The target is a STAS domain-containing protein from Lebetimonas, possibly a single domain of it.

Target sequence: MEVKVHNNTITIKGNITTIADAEQIINILHSINDKDIIIIKILESFALPSSIIGELLKLHDMGKKIVLEVRDPVLYELIDDLNLTKTFSVKRI

Starting nanobody, numbered sequentially along the chain: QVQLQESGGGLVQAGGSLRLSCAASRSLDGIYELNWYRQPPGMQRELVATILIRGTTEYADSVKGRFTISRDRARNTVYLQMNSLKPEDTGVYYCNAVEINPREGSLRHYWGQGTQVTVSS

All structures and binding changes here are computed rather than measured, and reflect how a structure prediction model rates each variant's interface.

Problem: The starting nanobody is the first reference. Its Leu107, in CDR3, rests against the target's helix residues Ser50 and Gly54. What does the substitution L107T do?

Solution: It is predicted to diminish binding sharply, and the model cannot place the variant with confidence. Threonine is shorter and more polar, so it probably fails to cover the helix surface that Gly54, with no side chain, leaves exposed. The reference stays.

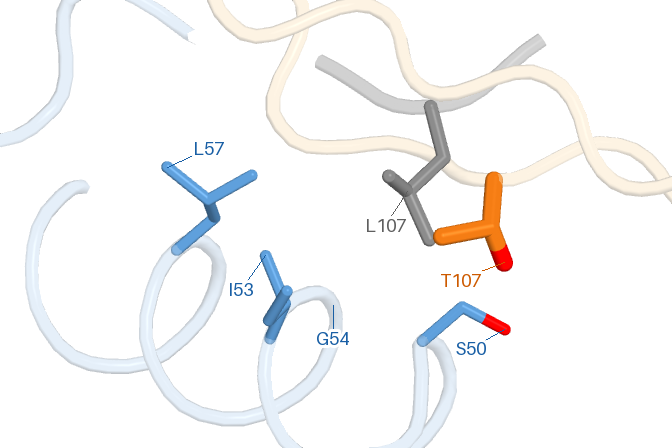
L107T is shown with the old side chain in gray, the new one in orange, and target Ser50, Ile53, Gly54 and Leu57 in blue. In every panel, a dashed line is a polar contact in that particular model; some don't hold up in repeat predictions, and the text doesn't count them.

Problem: The binder's Asn101, in CDR3, has no consistent contact with the target. How does N101R fare?

Solution: The predicted effect is neutral, and the substitution is not kept. Arginine finds no steady partner either. Binder Glu58 loses its contact with target Thr18, and binder Pro102 its contact with target Asn83, at no apparent cost.

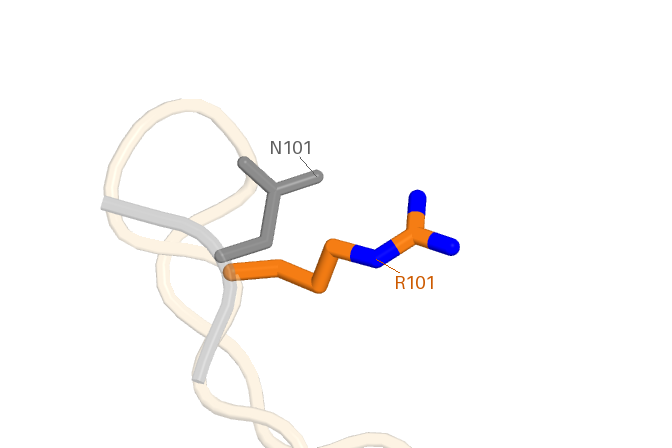
N101R is shown, with no target residue near enough to draw.

Problem: The binder's Glu58, in CDR2, lies against target Thr17 and Thr18, while its CDR3 residues Val98 and Gly105 graze target Ser50 and Leu57, respectively. What follows from combining E58F, V98Y and G105I?

Solution: The predicted effect is strongly negative, so the reference stands. No reliable complex emerges. Tyrosine may be too bulky beside target Ser50, but the three substitutions cannot be judged separately.

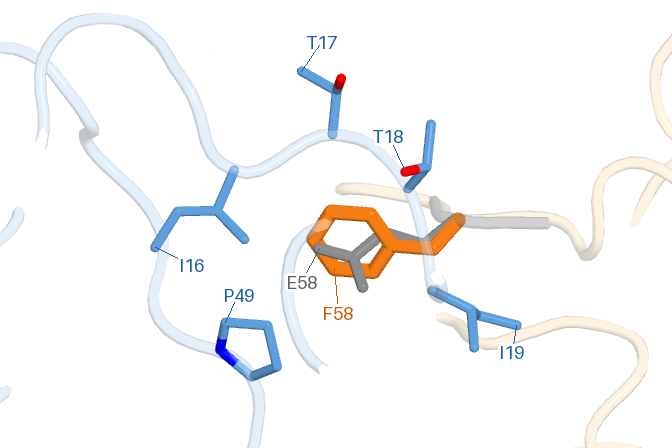
E58F is overlaid on the reference pose, near target Ile16, Thr17, Thr18, Ile19 and Pro49.

Problem: In CDR3, the binder's Ile100 meets a hydrophobic pair, target Ile53 and Leu82. What happens with I100W?

Solution: Tryptophan is predicted to diminish binding greatly, leaving the nanobody's position uncertain. Although hydrophobic, its double ring probably needs more room than these helix residues allow. Isoleucine stays.

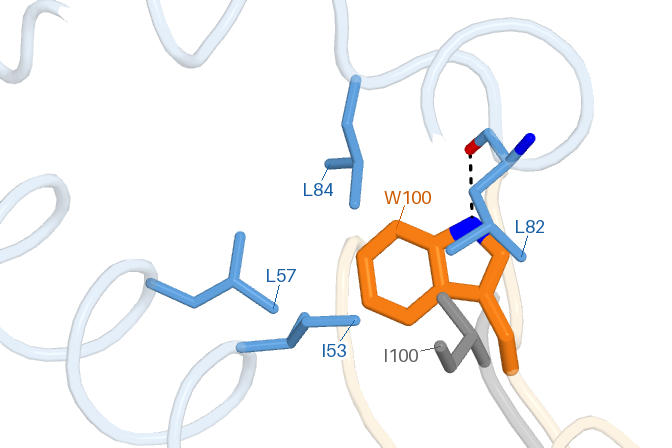
I100W is shown among target Ile53, Leu57, Leu82 and Leu84.

Problem: The binder's Tyr32, in CDR1, hydrogen-bonds to the backbone of target Leu48 and nestles among target Ser50, Ile53, Leu78 and Leu82. Binder Tyr59 brushes target Thr18 and Ile19, and binder Leu107 covers target Ser50 and Gly54. What do Y32H, Y59F and L107F do together?

Solution: They have a large negative predicted effect and are dropped. There is no trustworthy pose to inspect. The smaller histidine plausibly cannot supply both tyrosine's hydrogen bond and its hydrophobic packing, though either phenylalanine could also contribute.

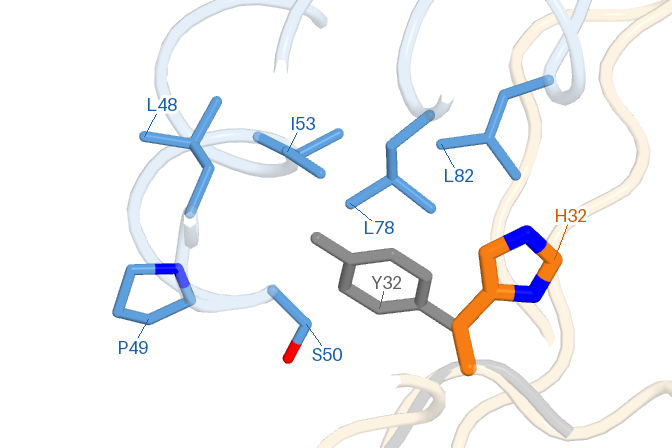
Y32H is overlaid on the reference pose, with target Leu48, Ser50, Ile53, Leu78 and Leu82.

Problem: The binder's Thr56, in CDR2, sits against Ala47 in a target loop. What is the effect of T56Q?

Solution: Predicted binding is essentially unchanged, and the reference remains. Glutamine touches the same alanine, suggesting that either polar side chain can provide this modest contact.

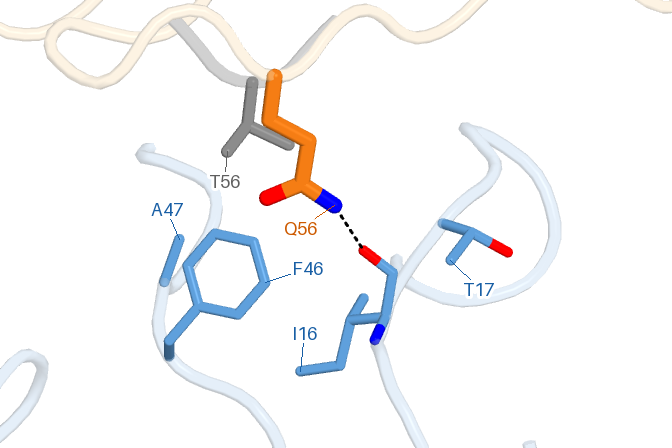
T56Q appears beside target Ile16, Thr17, Phe46 and Ala47.

Problem: The binder's Glu33, in CDR1, hydrogen-bonds to both the backbone and side chain of target Ser50. Binder Ile53 skims target Leu78, and binder Ile100 contacts the target's own Ile53 and Leu82. How does a variant with E33A, I53S and I100L compare?

Solution: It is predicted to diminish binding severely, has no dependable placement, and is discarded. Alanine's side chain cannot make glutamate's hydrogen bonds, a likely cost, although the other substitutions may share responsibility.

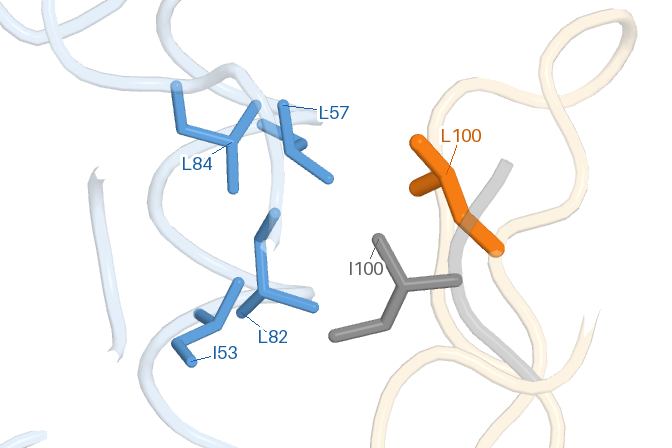
I100L is shown with target Ile53, Leu57, Leu82 and Leu84.

Problem: Binder Tyr32 bonds to the backbone of target Leu48 and fits against the neighboring helices. Binder Val98 and Ser106 lightly touch target Ser50 and Leu57, respectively. What results from Y32H, V98L and S106P?

Solution: The predicted effect is heavily negative, the pose is unresolved, and the reference holds. Both variants containing Y32H fare poorly, which suggests that the tyrosine matters without isolating it. Proline could also distort CDR3.

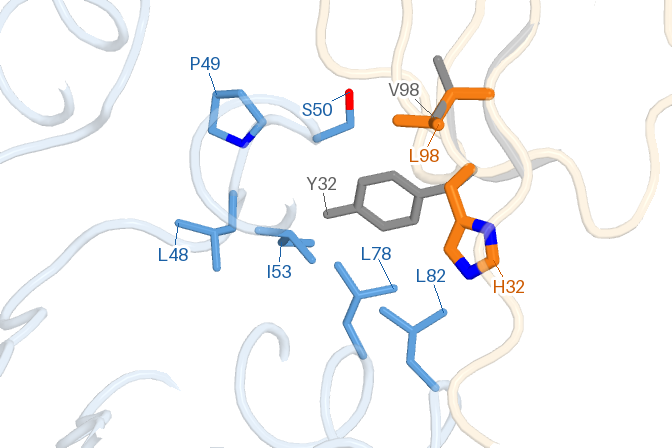
Y32H and V98L are overlaid on the reference pose, near target Leu48, Ser50, Ile53, Leu78 and Leu82.

Problem: Binder Leu52 makes glancing contact with target Ala47, Leu48 and Pro49, as binder Val98 does with target Ser50. Binder Ile100 leans on target Ile53 and Leu82. What do L52F, V98Q and I100V bring?

Solution: Together they are predicted to diminish binding steeply, and none is kept. The model settles on no convincing arrangement, so contacts cannot reveal the cause. Crowding by phenylalanine or burial of the polar glutamine is possible.

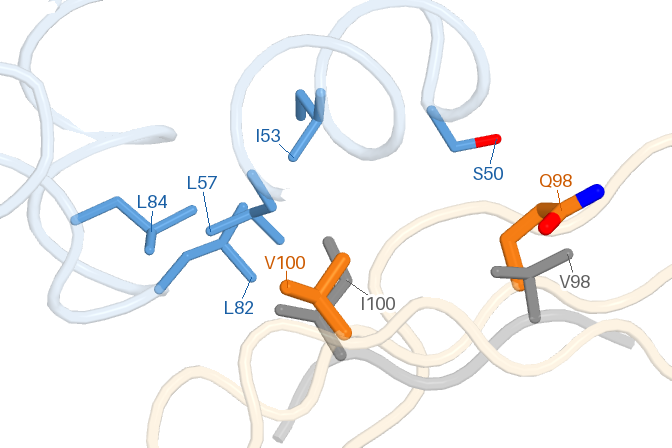
I100V and V98Q appear with target Ser50, Ile53, Leu57, Leu82 and Leu84.

Problem: The binder's Pro102, in CDR3, touches target Leu82 and Asn83. How does P102L perform?

Solution: Its predicted effect is strongly negative, with no secure docking position. Proline restricts the backbone, so it may hold CDR3 in a shape that suits the target, or leucine may simply not fit. Proline is retained.

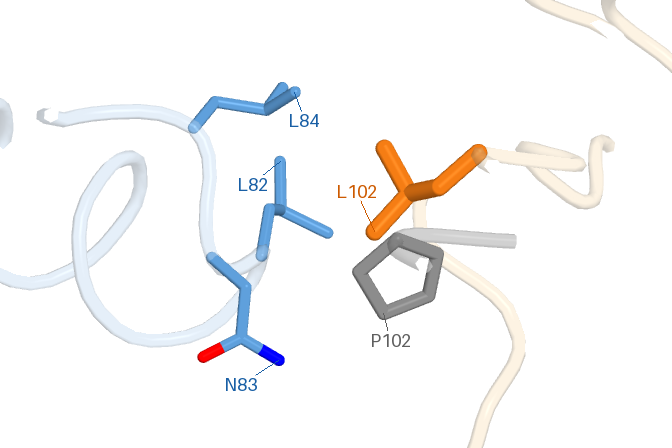
P102L is shown next to target Leu82, Asn83 and Leu84.

Problem: Binder Glu58 rests on the target's loop residues Thr17 and Thr18, without a salt bridge. What does E58Y do?

Solution: It is predicted to boost binding greatly, and this variant becomes the reference. Tyrosine keeps both threonine contacts and also reaches target Ile16 and Pro49. This uncharged patch probably prefers a largely nonpolar partner to a carboxylate, which is costly to remove from water. The result also hints that the similar E58F is not the main liability in its variant.

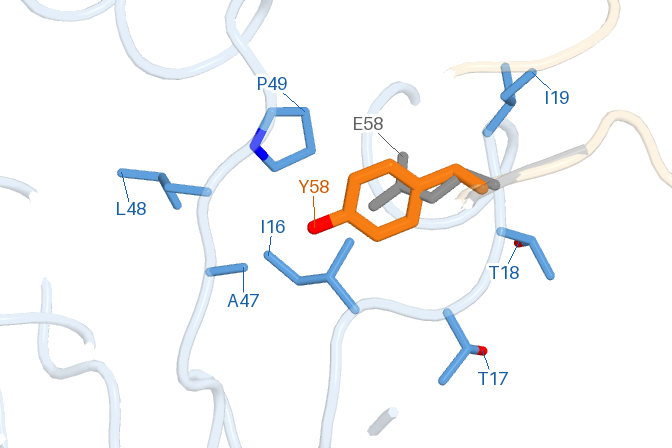
E58Y is shown against target Ile16, Thr17, Thr18 and Pro49.

Problem: In the new reference, binder Arg54 in CDR2 forms a salt bridge with target Asp81, hydrogen-bonds to the backbone of target Val74 and lies along target Leu78. Binder Glu33 bonds to target Ser50, and binder Leu107 covers target Ser50 and Gly54. What comes of E33N, R54Y and L107T?

Solution: A large negative predicted effect leaves the reference in place. The complex cannot be modelled reliably. L107T is already damaging alone in the starting design, and giving up the salt bridge and shortening the partner of target Ser50 may add to the loss.

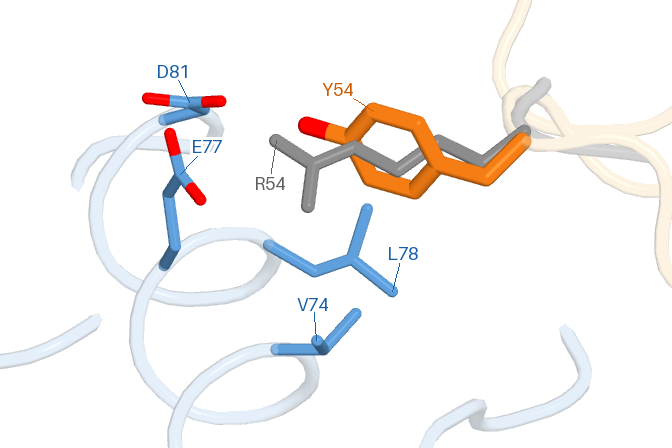
R54Y is overlaid on the reference pose, beside target Val74, Glu77, Leu78 and Asp81.

Problem: Binder Ile100 still contacts target Ile53 and Leu82. What does I100V do by itself?

Solution: The predicted effect is negligible, and the reference keeps isoleucine. Valine holds on to target Leu82 but loses target Ile53. The site apparently tolerates a slightly smaller branched side chain. That points toward L52F or V98Q in the earlier combination, although its reference differs.

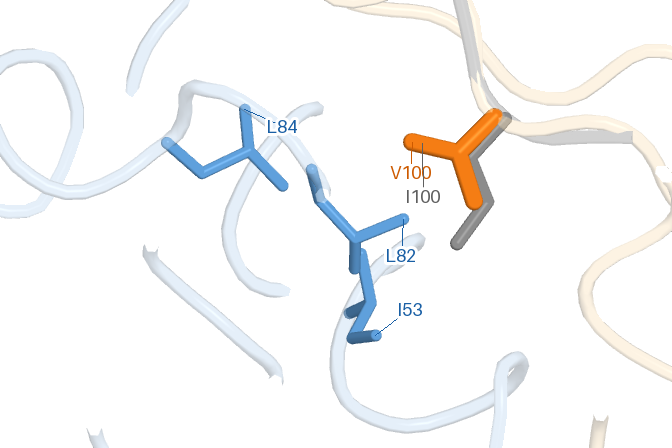
I100V is shown with target Ile53, Leu82 and Leu84.

Problem: The binder's Ile53, in CDR2, only just reaches target Leu78. Does I53V change anything?

Solution: Binding is predicted to stay about the same, so the reference does too. Valine makes the same faint contact, suggesting that isoleucine's extra carbon contributes little.

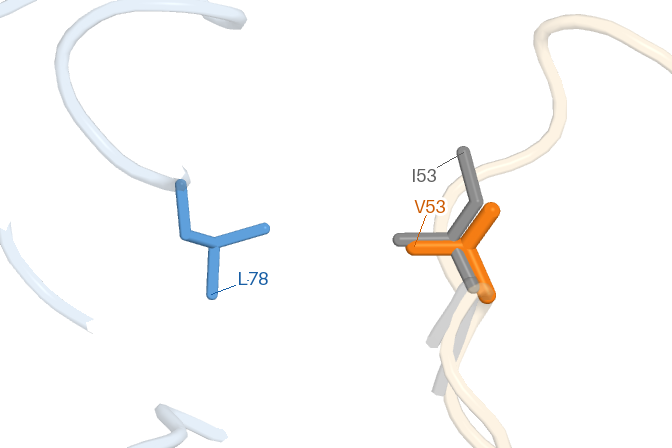
I53V appears beside target Leu78.

Problem: Binder Tyr58 spans target Ile16, Thr17, Thr18 and Pro49. In CDR3, Glu99 has no steady target partner, and Gly105 grazes target Leu57. What is the result of Y58L, E99I and G105L?

Solution: The predicted effect is positive, and all three enter the new reference. Binder Leu105 now packs against target Leu57 and Thr87. Binder Leu58 retains only the two threonines, Ile99 finds no steady partner, and binder Pro102 loses a contact with target Leu84. The new hydrophobic packing at 105 is a plausible source of the gain, but no variant isolates it, and removing the charge at 99 could help indirectly.

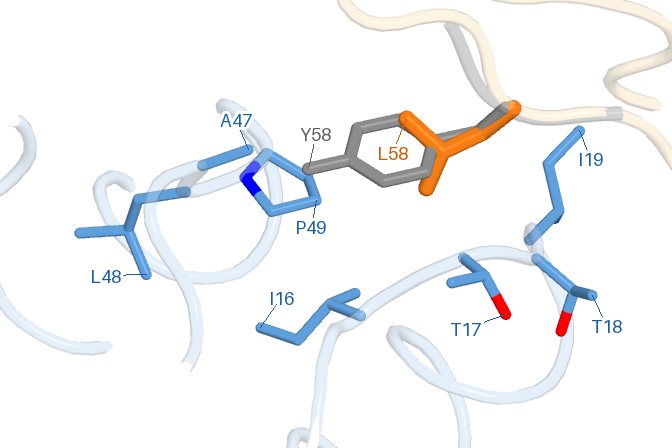
Y58L is shown near target Ile16, Thr17, Thr18 and Pro49.

Problem: The binder's Leu58 contacts target Thr17 and Thr18, its Leu105 target Leu57 and Thr87, and its Leu107 target Ser50 and Gly54. How do L58I, L105G and L107T fare together?

Solution: They are predicted to diminish binding sharply and are not adopted. Ile58 shifts to target Thr18 and Ile19, Gly105 merely brushes target Leu57, and Thr107 only skims target Ser50, Gly54 and Leu57. Binder Leu52 also loses its packing against target Pro49. Weaker CDR3 coverage of the helix is the likely cause, consistent with the result for L107T alone.

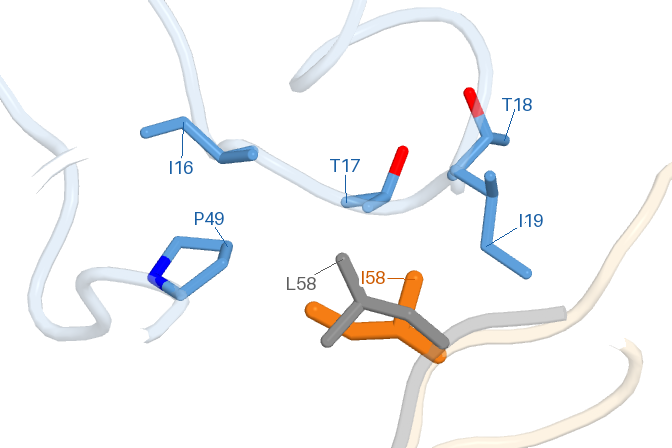
L58I is shown with target Ile16, Thr17, Thr18, Ile19 and Pro49.

The best design overall carries E58L, E99I and G105L, which together are predicted to boost binding greatly over the start, with a confidently modelled interface.

Final sequence: QVQLQESGGGLVQAGGSLRLSCAASRSLDGIYELNWYRQPPGMQRELVATILIRGTTLYADSVKGRFTISRDRARNTVYLQMNSLKPEDTGVYYCNAVIINPRELSLRHYWGQGTQVTVSS

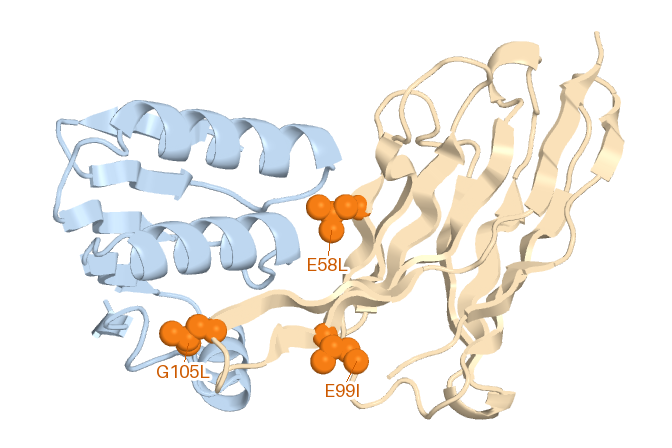
The whole final complex is shown with the target in pale blue, the binder in pale orange, and side chains that differ from the start as orange spheres.

For this target, the predictions favor a binder that covers the helical face around target Ser50, Ile53, Gly54, Leu57 and Leu82 with well-sized hydrophobic side chains. Single substitutions support leucine at binder position 107, isoleucine or valine at 100, and proline at 102, perhaps for loop shape. Leucine at 105 extends the coverage, though its support comes only from combinations. Opposite target Thr17 and Thr18, they favor an uncharged, largely hydrophobic residue at 58: tyrosine helps alone, and leucine serves in the best design.

The modelled polar anchors are binder Tyr32 to the backbone of target Leu48, binder Glu33 to target Ser50, and binder Arg54 to target Asp81 and the Val74 backbone, plus a backbone hydrogen bond between binder Tyr59 and target Ile19. Every variant replacing Tyr32, Glu33 or Arg54 is predicted to bind far more weakly, though always alongside other substitutions, so keeping them is prudent. The predictions argue most directly against threonine at 107, tryptophan at 100, leucine at 102 and glutamate at 58.